The target is ribonuclease HI from Leptospiraceae, an enzyme that cuts the RNA strand of RNA–DNA hybrids. The site spans several strands, a loop rich in acidic residues, and a helical stretch lined with lysine and arginine that leads into the C-terminal tail.

Target sequence: MRKFTIFCDGASKGNPGPSSIGVAIFEDEEEIHSISERIEDGTNNTAEWAALEAGLIWCLENKASEVKAFLDSELVVKQVKGEYKVKSPHLIEAKRRVISLSSKLDSFKIAHVMREKNKRADKLANLAFSPTTE

The binder is a nanobody (VHH), and it starts as: EVQLVESGGGLVQAGGSLRLSCAASGFTDNNYAVDWYRQAPGKQRVVVASINSAGSAAYSNSVKGRFTISRDNAKNTVYLQMNSLKPEDTAVYYCAADKTYLEEFTYDEYWGQGTQVTVSS

Predicted structure:
């Protein structure tokens, strides 16, 4: 019975534009896994949803019973909690997938954190960006 | 006091290899992530590889498949094996260590002084 804390961040260079995700996955006090991936072009919001989904998928594949998720997007957190509506069709589908995944857990909690408290996930998301010139 | 010291830089011909080391001291445990950054002349510093305490690694697309990050927790040392080097890899390479404290949501970050890598054509 495993309990994870995950920090998720999505990044986008445009609206829409190149996009990426970063997820730092902790068990107890140790970051045991990280996700850093380029994803389909989109917005910062689509990237944030994608990061959360990727984190949940990994946790479930690794026998999670409890997940506590943190994002620096207050909008996405409130949309997951049902406090804000999701109107865009592709985000409605992203929400359906996230709810389906989280429903498989014994406990799922999600909360907003300030951006300066989400730096590890932000670094992982930015790592996935590969500018052609450095 | 936490200190990071990079070594292993130098001059190498295109297609060659180098292995960078980042020796950490002053940490009370091995529960920290290490990242390699690079800064080419006149450019911004960018992260190219990251590894957590459990050995989970991530890479930028510009180095994926050519660079390998690894760590030896017994020696408190992280390595960057750089293969198939290109002139565009020429930069000062920095290691950075970071630690997230879940209870306080705090984030400590430490930097090395850098080591020069020059890839000639």
């Amino acid at each position: 019975m495993r309990k994870f804390t995950i920090f998720c961040d999505g990044a986008s260079k445009g609206n829409p534009g190149p996009s990426s995700i970063g997820v730092a996955i902790f068990e107890d006090e140790e970051e045991i896994h990280s996700i850093s991936e380029r994803i389909e072009d989109g917005t910062n919001n689509t990237a944030e949803w994608a990061a959360l989904e990727a984190g949940l998928i990994w946790c479930l594949e690794n026998k999670a019973s409890e997940v506590k998720a943190f994002l620096d997007s207050e909008l996405v957190v409130k949309q997951v909690k049902g406090e804000y509506k999701v109107k865009s069709p592709h985000l409605i589908e992203a929400k359906r997938r996230v709810i389906s995944l989280s429903s498989k857990l014994d406990s799922f909690k999600i909360a907003h954190v300030m951006r300066e408290k989400n730096k590890r996930a932000d670094k992982l998301a930015n790592l996935a960006f590969s500018p052609t010139t450095e | 006091e936490v200190q990071l010291v990079e070594s292993g830089g130098g001059l190498v011909q295109a297609g060659g290899s180098l292995r960078l080391s980042c020796a950490a001291s002053g940490f009370t445990d091995n529960n920290y992530a290490v990242d390699w950054y690079r800064q080419a002349p006149g450019k911004q510093r960018v992260v190219v590889a990251s590894i957590n305490s459990a050995g989970s690694a991530a890479y930028s697309n510009s180095v994926k498949g050519r660079f390998t990050i690894s760590r030896d927790n017994a020696k408190n040392t992280v390595y960057l094996q750089m293969n198939s080097l290109k002139p565009e890899d020429t930069a000062v390479y920095y290691c950075a260590a970071d630690k997230t404290y879940l209870e306080e949501f705090t984030y400590d970050e430490y930097w090395g002084q850098g080591t020069q890598v020059t890839v000639s054509s």

Residues are numbered sequentially along each chain, not by an antibody scheme. All structures and outcomes here are computed rather than measured, so each verdict is a prediction. Each round makes one swap in the parent sequence, meaning the highest-ranked variant so far, and is judged against it.

Round 1 makes the swap A58Y in CDR2, where the alanine only grazes the target's S36 and L127. The variant ranks lower, and A58 stays. The tyrosine version cannot be placed on the target with confidence, so there are no new contacts to interpret. The ring may be too bulky for this spot.

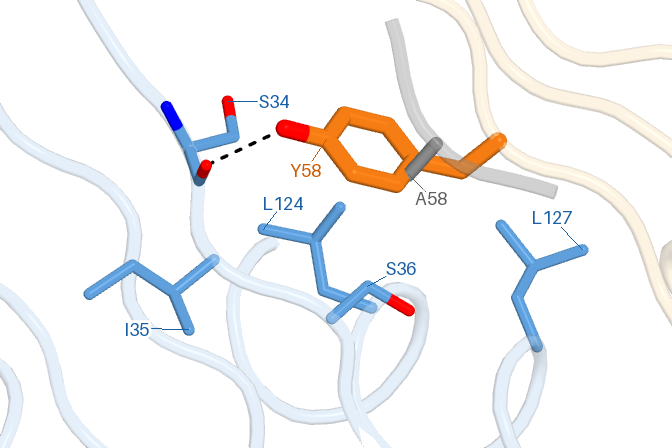
A58Y, with the old side chain in gray, the new one in orange, and target residues S34, I35, S36, L124 and L127 in blue. Dashes in these pictures mark polar contacts in a single prediction; the discussion ignores those that don't recur across predictions.

Round 2 tries A58L on the same alanine, again starting from faint contact with the target's S36 and L127. This is a predicted gain, and L58 enters the parent sequence. Leucine rests against target S34, and the binder's N52 gains a hydrogen bond to that serine, while binder D35 loses its packing against target K123. A medium-sized side chain probably fills space that alanine leaves empty, without the bulk of tyrosine.

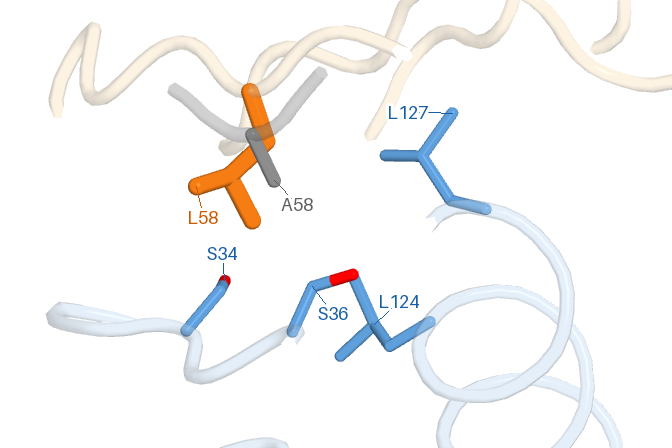
A58L beside target residues S34, S36, L124 and L127.

In round 3, S53N changes a CDR2 serine that brushes the target's E30 and E31. Computed binding goes down, so the serine is kept. Asparagine hydrogen bonds to the backbone of target E31, but binder N52 loses its bond to target S34 and binder Y107 stops packing against target R120. Accommodating the longer side chain seems to cost more than its hydrogen bond returns.

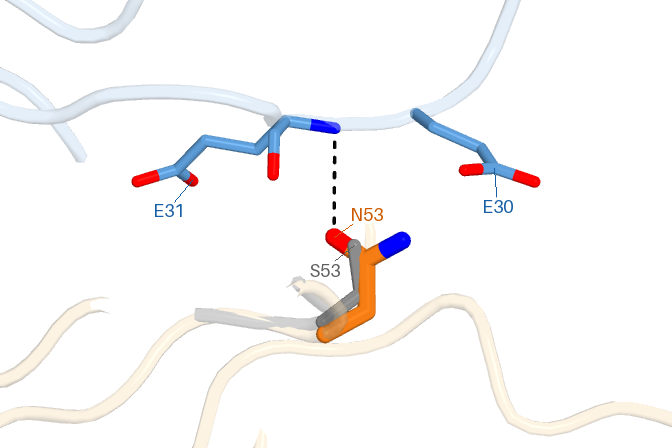
S53N with the target's E30 and E31.

Round 4 moves to CDR3 with F105L. The phenylalanine lies against the target's F70 and V113. The leucine variant is predicted to bind better and becomes the parent sequence. L105 keeps both contacts, adds target F7, and hydrogen bonds through its own backbone to target K117, although binder N31 loses a bond to the backbone of target E29. The smaller side chain may let the loop settle closer to the surface.

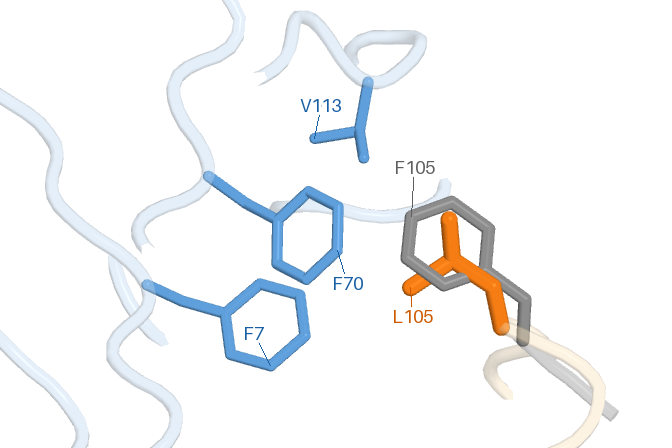
F105L among target residues F7, F70 and V113.

Round 5 tests Y59R, at a CDR2 tyrosine that hardly reaches the target's L127. The ranking is about the same, and the parent sequence keeps Y59. Arginine makes equally little contact, though the binder's neighboring L58 now packs against L127. A position this peripheral probably contributes little with either side chain.

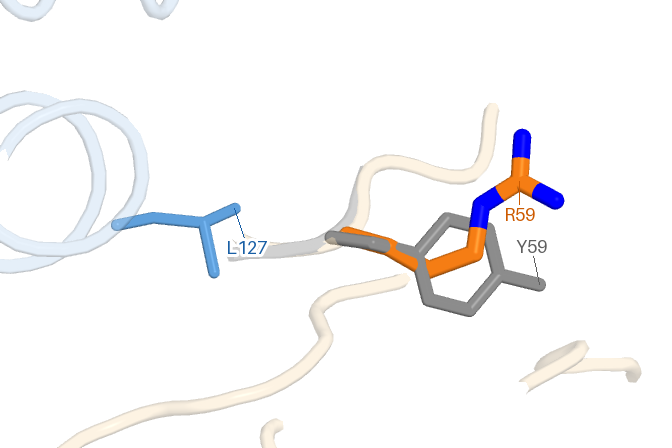
Y59R near the target's L127.

Round 6 brings Y107R to CDR3, where the tyrosine lies along the target's K119 and R120 and hydrogen bonds to its K123. The result is a predicted loss, and the swap is dropped. Arginine still packs against K119, but it puts a positive charge close to both lysines. Repulsion likely outweighs the contacts gained elsewhere, which include binder D98 packing against target R120.

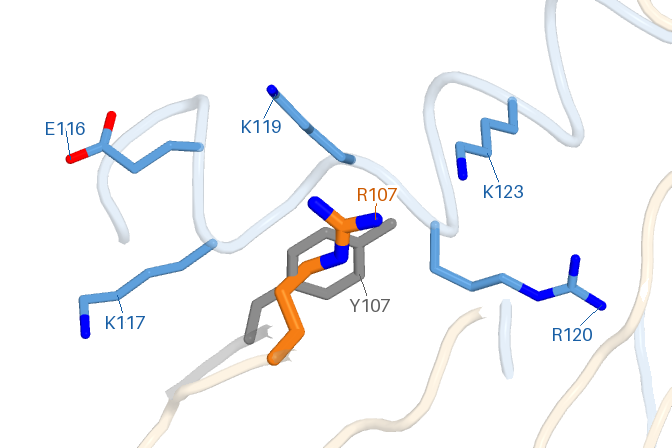
Y107R with target residues E116, K117, K119, R120 and K123.

In round 7, E109T replaces a CDR3 glutamate that forms salt bridges with the target's K119 and K123. The variant ranks far lower, so E109 remains. Threonine is short and neutral, makes neither bridge, and scarcely reaches K123. With no other contacts changing, the lost charge pairing is the likely cause.

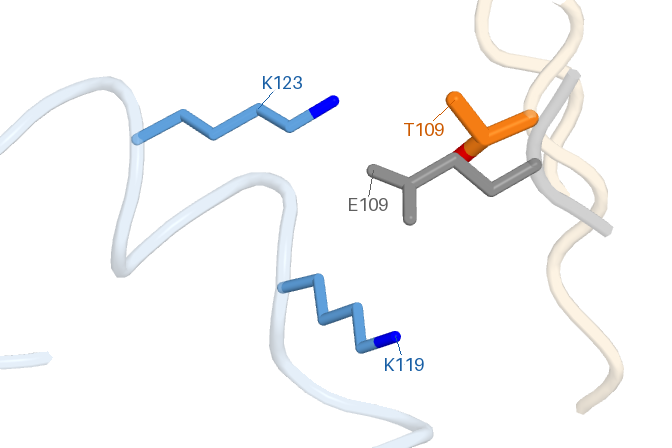
E109T beside the target's K119 and K123.

Round 8 returns to the binder's Y107, with its contacts to target K119, R120 and K123, for the swap Y107K. Computed binding drops sharply, and the tyrosine stays. No reliable bound arrangement emerges, so the lysine's contacts are unknown. Taken with the arginine result, this suggests that a positive side chain here is a poor match for the target's basic helix.

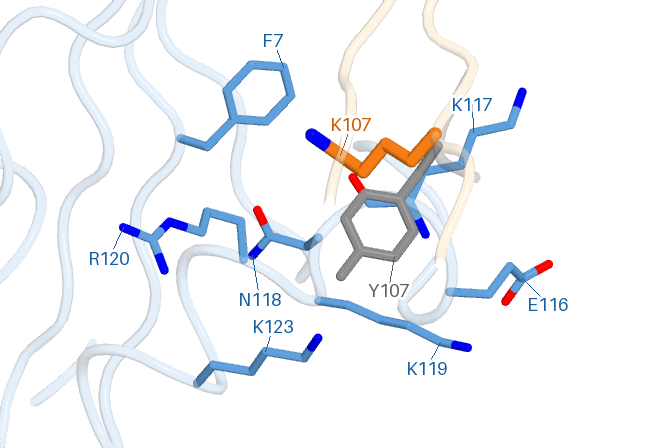
Y107K with target F7 and nearby residues including K117, K119, R120 and K123.

Round 9 makes T100K in CDR3, where the threonine sits against the rings of the target's F7 and F26. The predicted loss is large, and T100 is retained. Lysine still touches both rings and adds a hydrogen bond to the backbone of target K117, but binder L105 loses contact with F7. A long, charged side chain is probably costly to bury on this nonpolar patch, and it may crowd the rest of the loop.

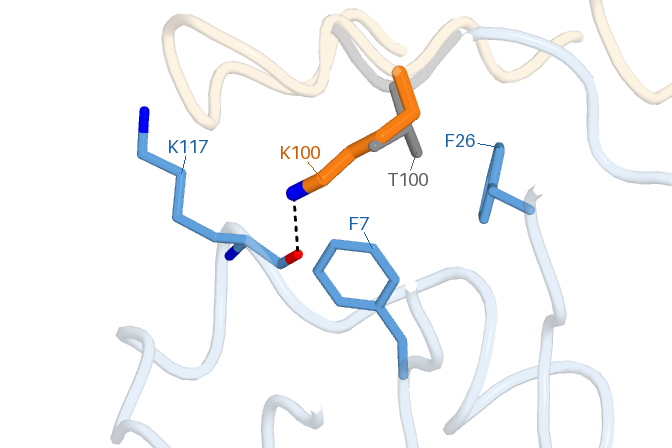
T100K with the target's F7, F26 and K117.

Round 10 turns to CDR1 with A33V, at an alanine that rests against the target's R120. Predicted binding is essentially unchanged, and the swap is not carried forward. Valine keeps the R120 contact. Elsewhere, binder N31 bonds to the backbone of target E29 and binder L58 reaches target L127, while binder N52 loses its bond to target S34. There appears to be room for a slightly larger side chain, with these shifts roughly cancelling.

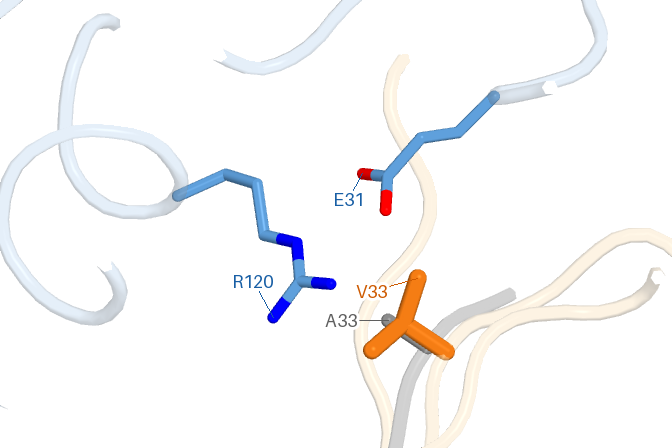
A33V near target residues E31 and R120.

In round 11, L105D replaces the CDR3 leucine that touches the target's F7, F70 and V113 and bonds through its backbone to target K117. The two variants rank about level, so L105 stays. Aspartate gives up the nonpolar packing, keeps the backbone bond and adds a salt bridge to K117. Among other shifts, binder E103 gains a bond to target E29, while binder Y107 loses contacts with target R120 and K123. Charge pairing may make up for the lost packing. Leucine and aspartate are both smaller than phenylalanine, so size and backbone placement may matter more here than hydrophobicity.

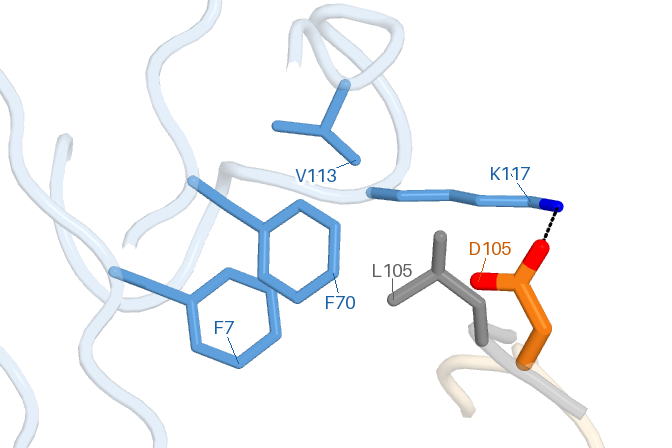
L105D among the target's F7, F70, V113 and K117.

Round 12 tries A33P on the CDR1 alanine next to target R120. This variant is predicted to bind worse and is set aside. Proline also touches R120, but binder N52 loses its packing against target E31 and its hydrogen bonds to target S34 and the E31 backbone. Since valine is tolerated, the cause is probably proline's constrained backbone, which may disturb the adjacent CDR2.

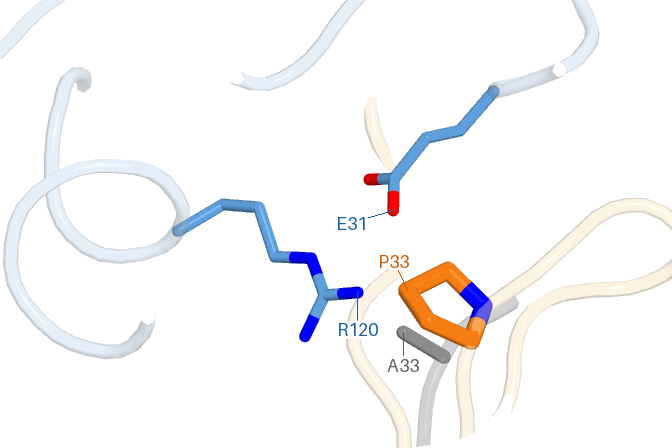
A33P with the target's E31 and R120.

Round 13 makes T100F, at the CDR3 threonine that meets the target's F7 and F26. It ranks lower, leaving the parent sequence as it is. Phenylalanine contacts the same two rings, but binder L102 comes away from F26 and binder Y107 loses its bond to target K123. Like lysine, it seems to take space that a CDR3 neighbor uses. Its milder penalty would fit with having no charge to bury.

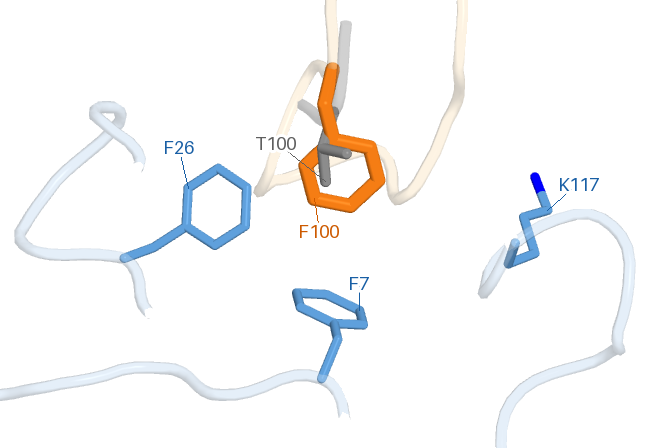
T100F beside target residues F7, F26 and K117.

In round 14, Y101R changes a CDR3 tyrosine that has only glancing contact with the target's E29. Computed binding goes up by a wide margin, and R101 joins the parent sequence. The arginine itself still hardly meets E29. Elsewhere, binder D98 gains packing and a salt bridge with target R120, binder S60 meets target S130, and binder Y107 loses its bond to target K123. The arginine's own contacts do not explain the gain. Longer-range attraction to the acidic loop, or a shift in how CDR3 sits, may contribute.

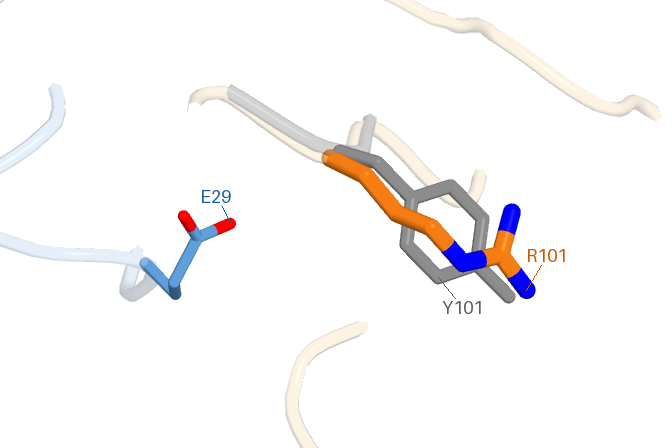
Y101R near the target's E29.

Round 15 tests D35Q in CDR1, where the aspartate forms salt bridges with the target's R120 and K123. A predicted loss follows, and D35 is kept. Glutamine offers a hydrogen bond to R120 in place of those bridges. Binder D98 also loses its bridge to R120, although binder Y107 regains its bond to K123. A neutral amide appears to be a weak substitute for a negative charge facing this helix.

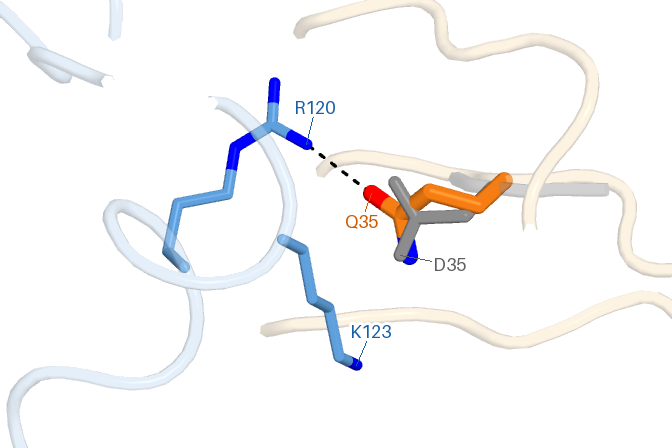
D35Q with target residues R120 and K123.

Round 16 makes N52Y in CDR2. The asparagine nestles against target E31 and hydrogen bonds both to that residue's backbone and to target S34. The variant is predicted to bind far worse, so N52 stays. Tyrosine spreads across the target's E31, I32, H33 and S34 but makes neither bond, and the binder's L58, S60 and D98 all lose packing. Broader contact from a large ring apparently cannot replace a compact polar fit along this strand.

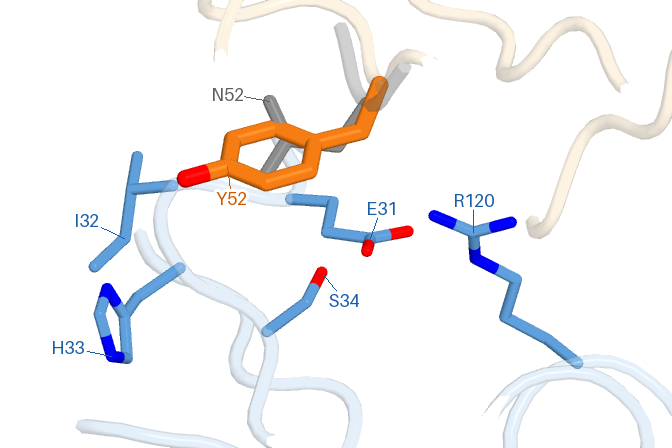
N52Y with the target's E31, I32, H33, S34 and R120.

In round 17, L102R replaces a CDR3 leucine that lies against the target's T5, F7, F26 and E29 and bonds to E29 through its own backbone. It ranks much lower, and the leucine is retained. Arginine keeps T5 and F7, touches target D28 and bonds to its backbone, and forms a salt bridge with E29. However, the F26 contact and the backbone bond to E29 disappear, and binder D98 loses its bridge to target R120 and its packing against the helix. Reaching for the acidic loop probably pulls CDR3 out of position.

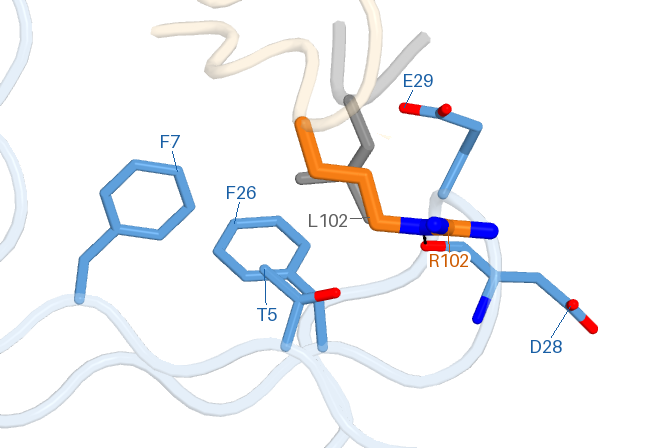
L102R among target residues T5, F7, F26, D28 and E29.

The best variant overall is the parent sequence from round 14, which carries A58L, F105L and Y101R. It ranks far higher than the start, and its interface is predicted with confidence.

Final sequence: EVQLVESGGGLVQAGGSLRLSCAASGFTDNNYAVDWYRQAPGKQRVVVASINSAGSALYSNSVKGRFTISRDNAKNTVYLQMNSLKPEDTAVYYCAADKTRLEELTYDEYWGQGTQVTVSS

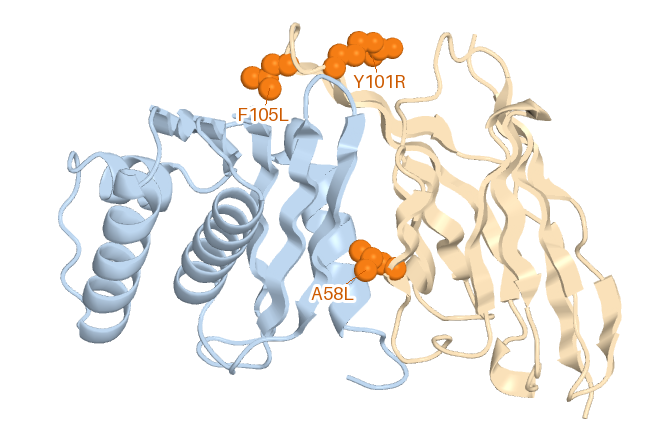
The whole final complex, with the target in pale blue, the binder in pale orange, and the side chains changed by A58L, F105L and Y101R as orange spheres.

Against this target, the predictions favor a binder that presents acidic side chains to the basic helix. The binder's D35, D98 and E109 share salt bridges with the target's K119, R120 and K123, with binder Y107 lying alongside. On the nonpolar patch around target F7 and F26, they favor a compact threonine at binder position 100 and a leucine at 102. At 105, leucine ranks above phenylalanine and aspartate does about as well as leucine, both with a backbone bond to target K117. Along the target's E31 to S34, the preferred binder residues are small and polar at 52 and 53, with a mid-sized leucine at 58. Arginine is strongly favored over tyrosine at binder position 101, near the acidic loop, despite making little direct contact.

The predictions tolerate valine at binder position 33 and arginine at 59 without rewarding either. They argue against removing the negative charge at 35 or 109, adding a positive one at 100, 102 or 107, placing aromatic rings at 52, 58 or 100, and putting proline at 33. A new hydrogen bond or salt bridge is not enough by itself, and the favored side chains are generally those that fit while leaving the binder's main contacts in place.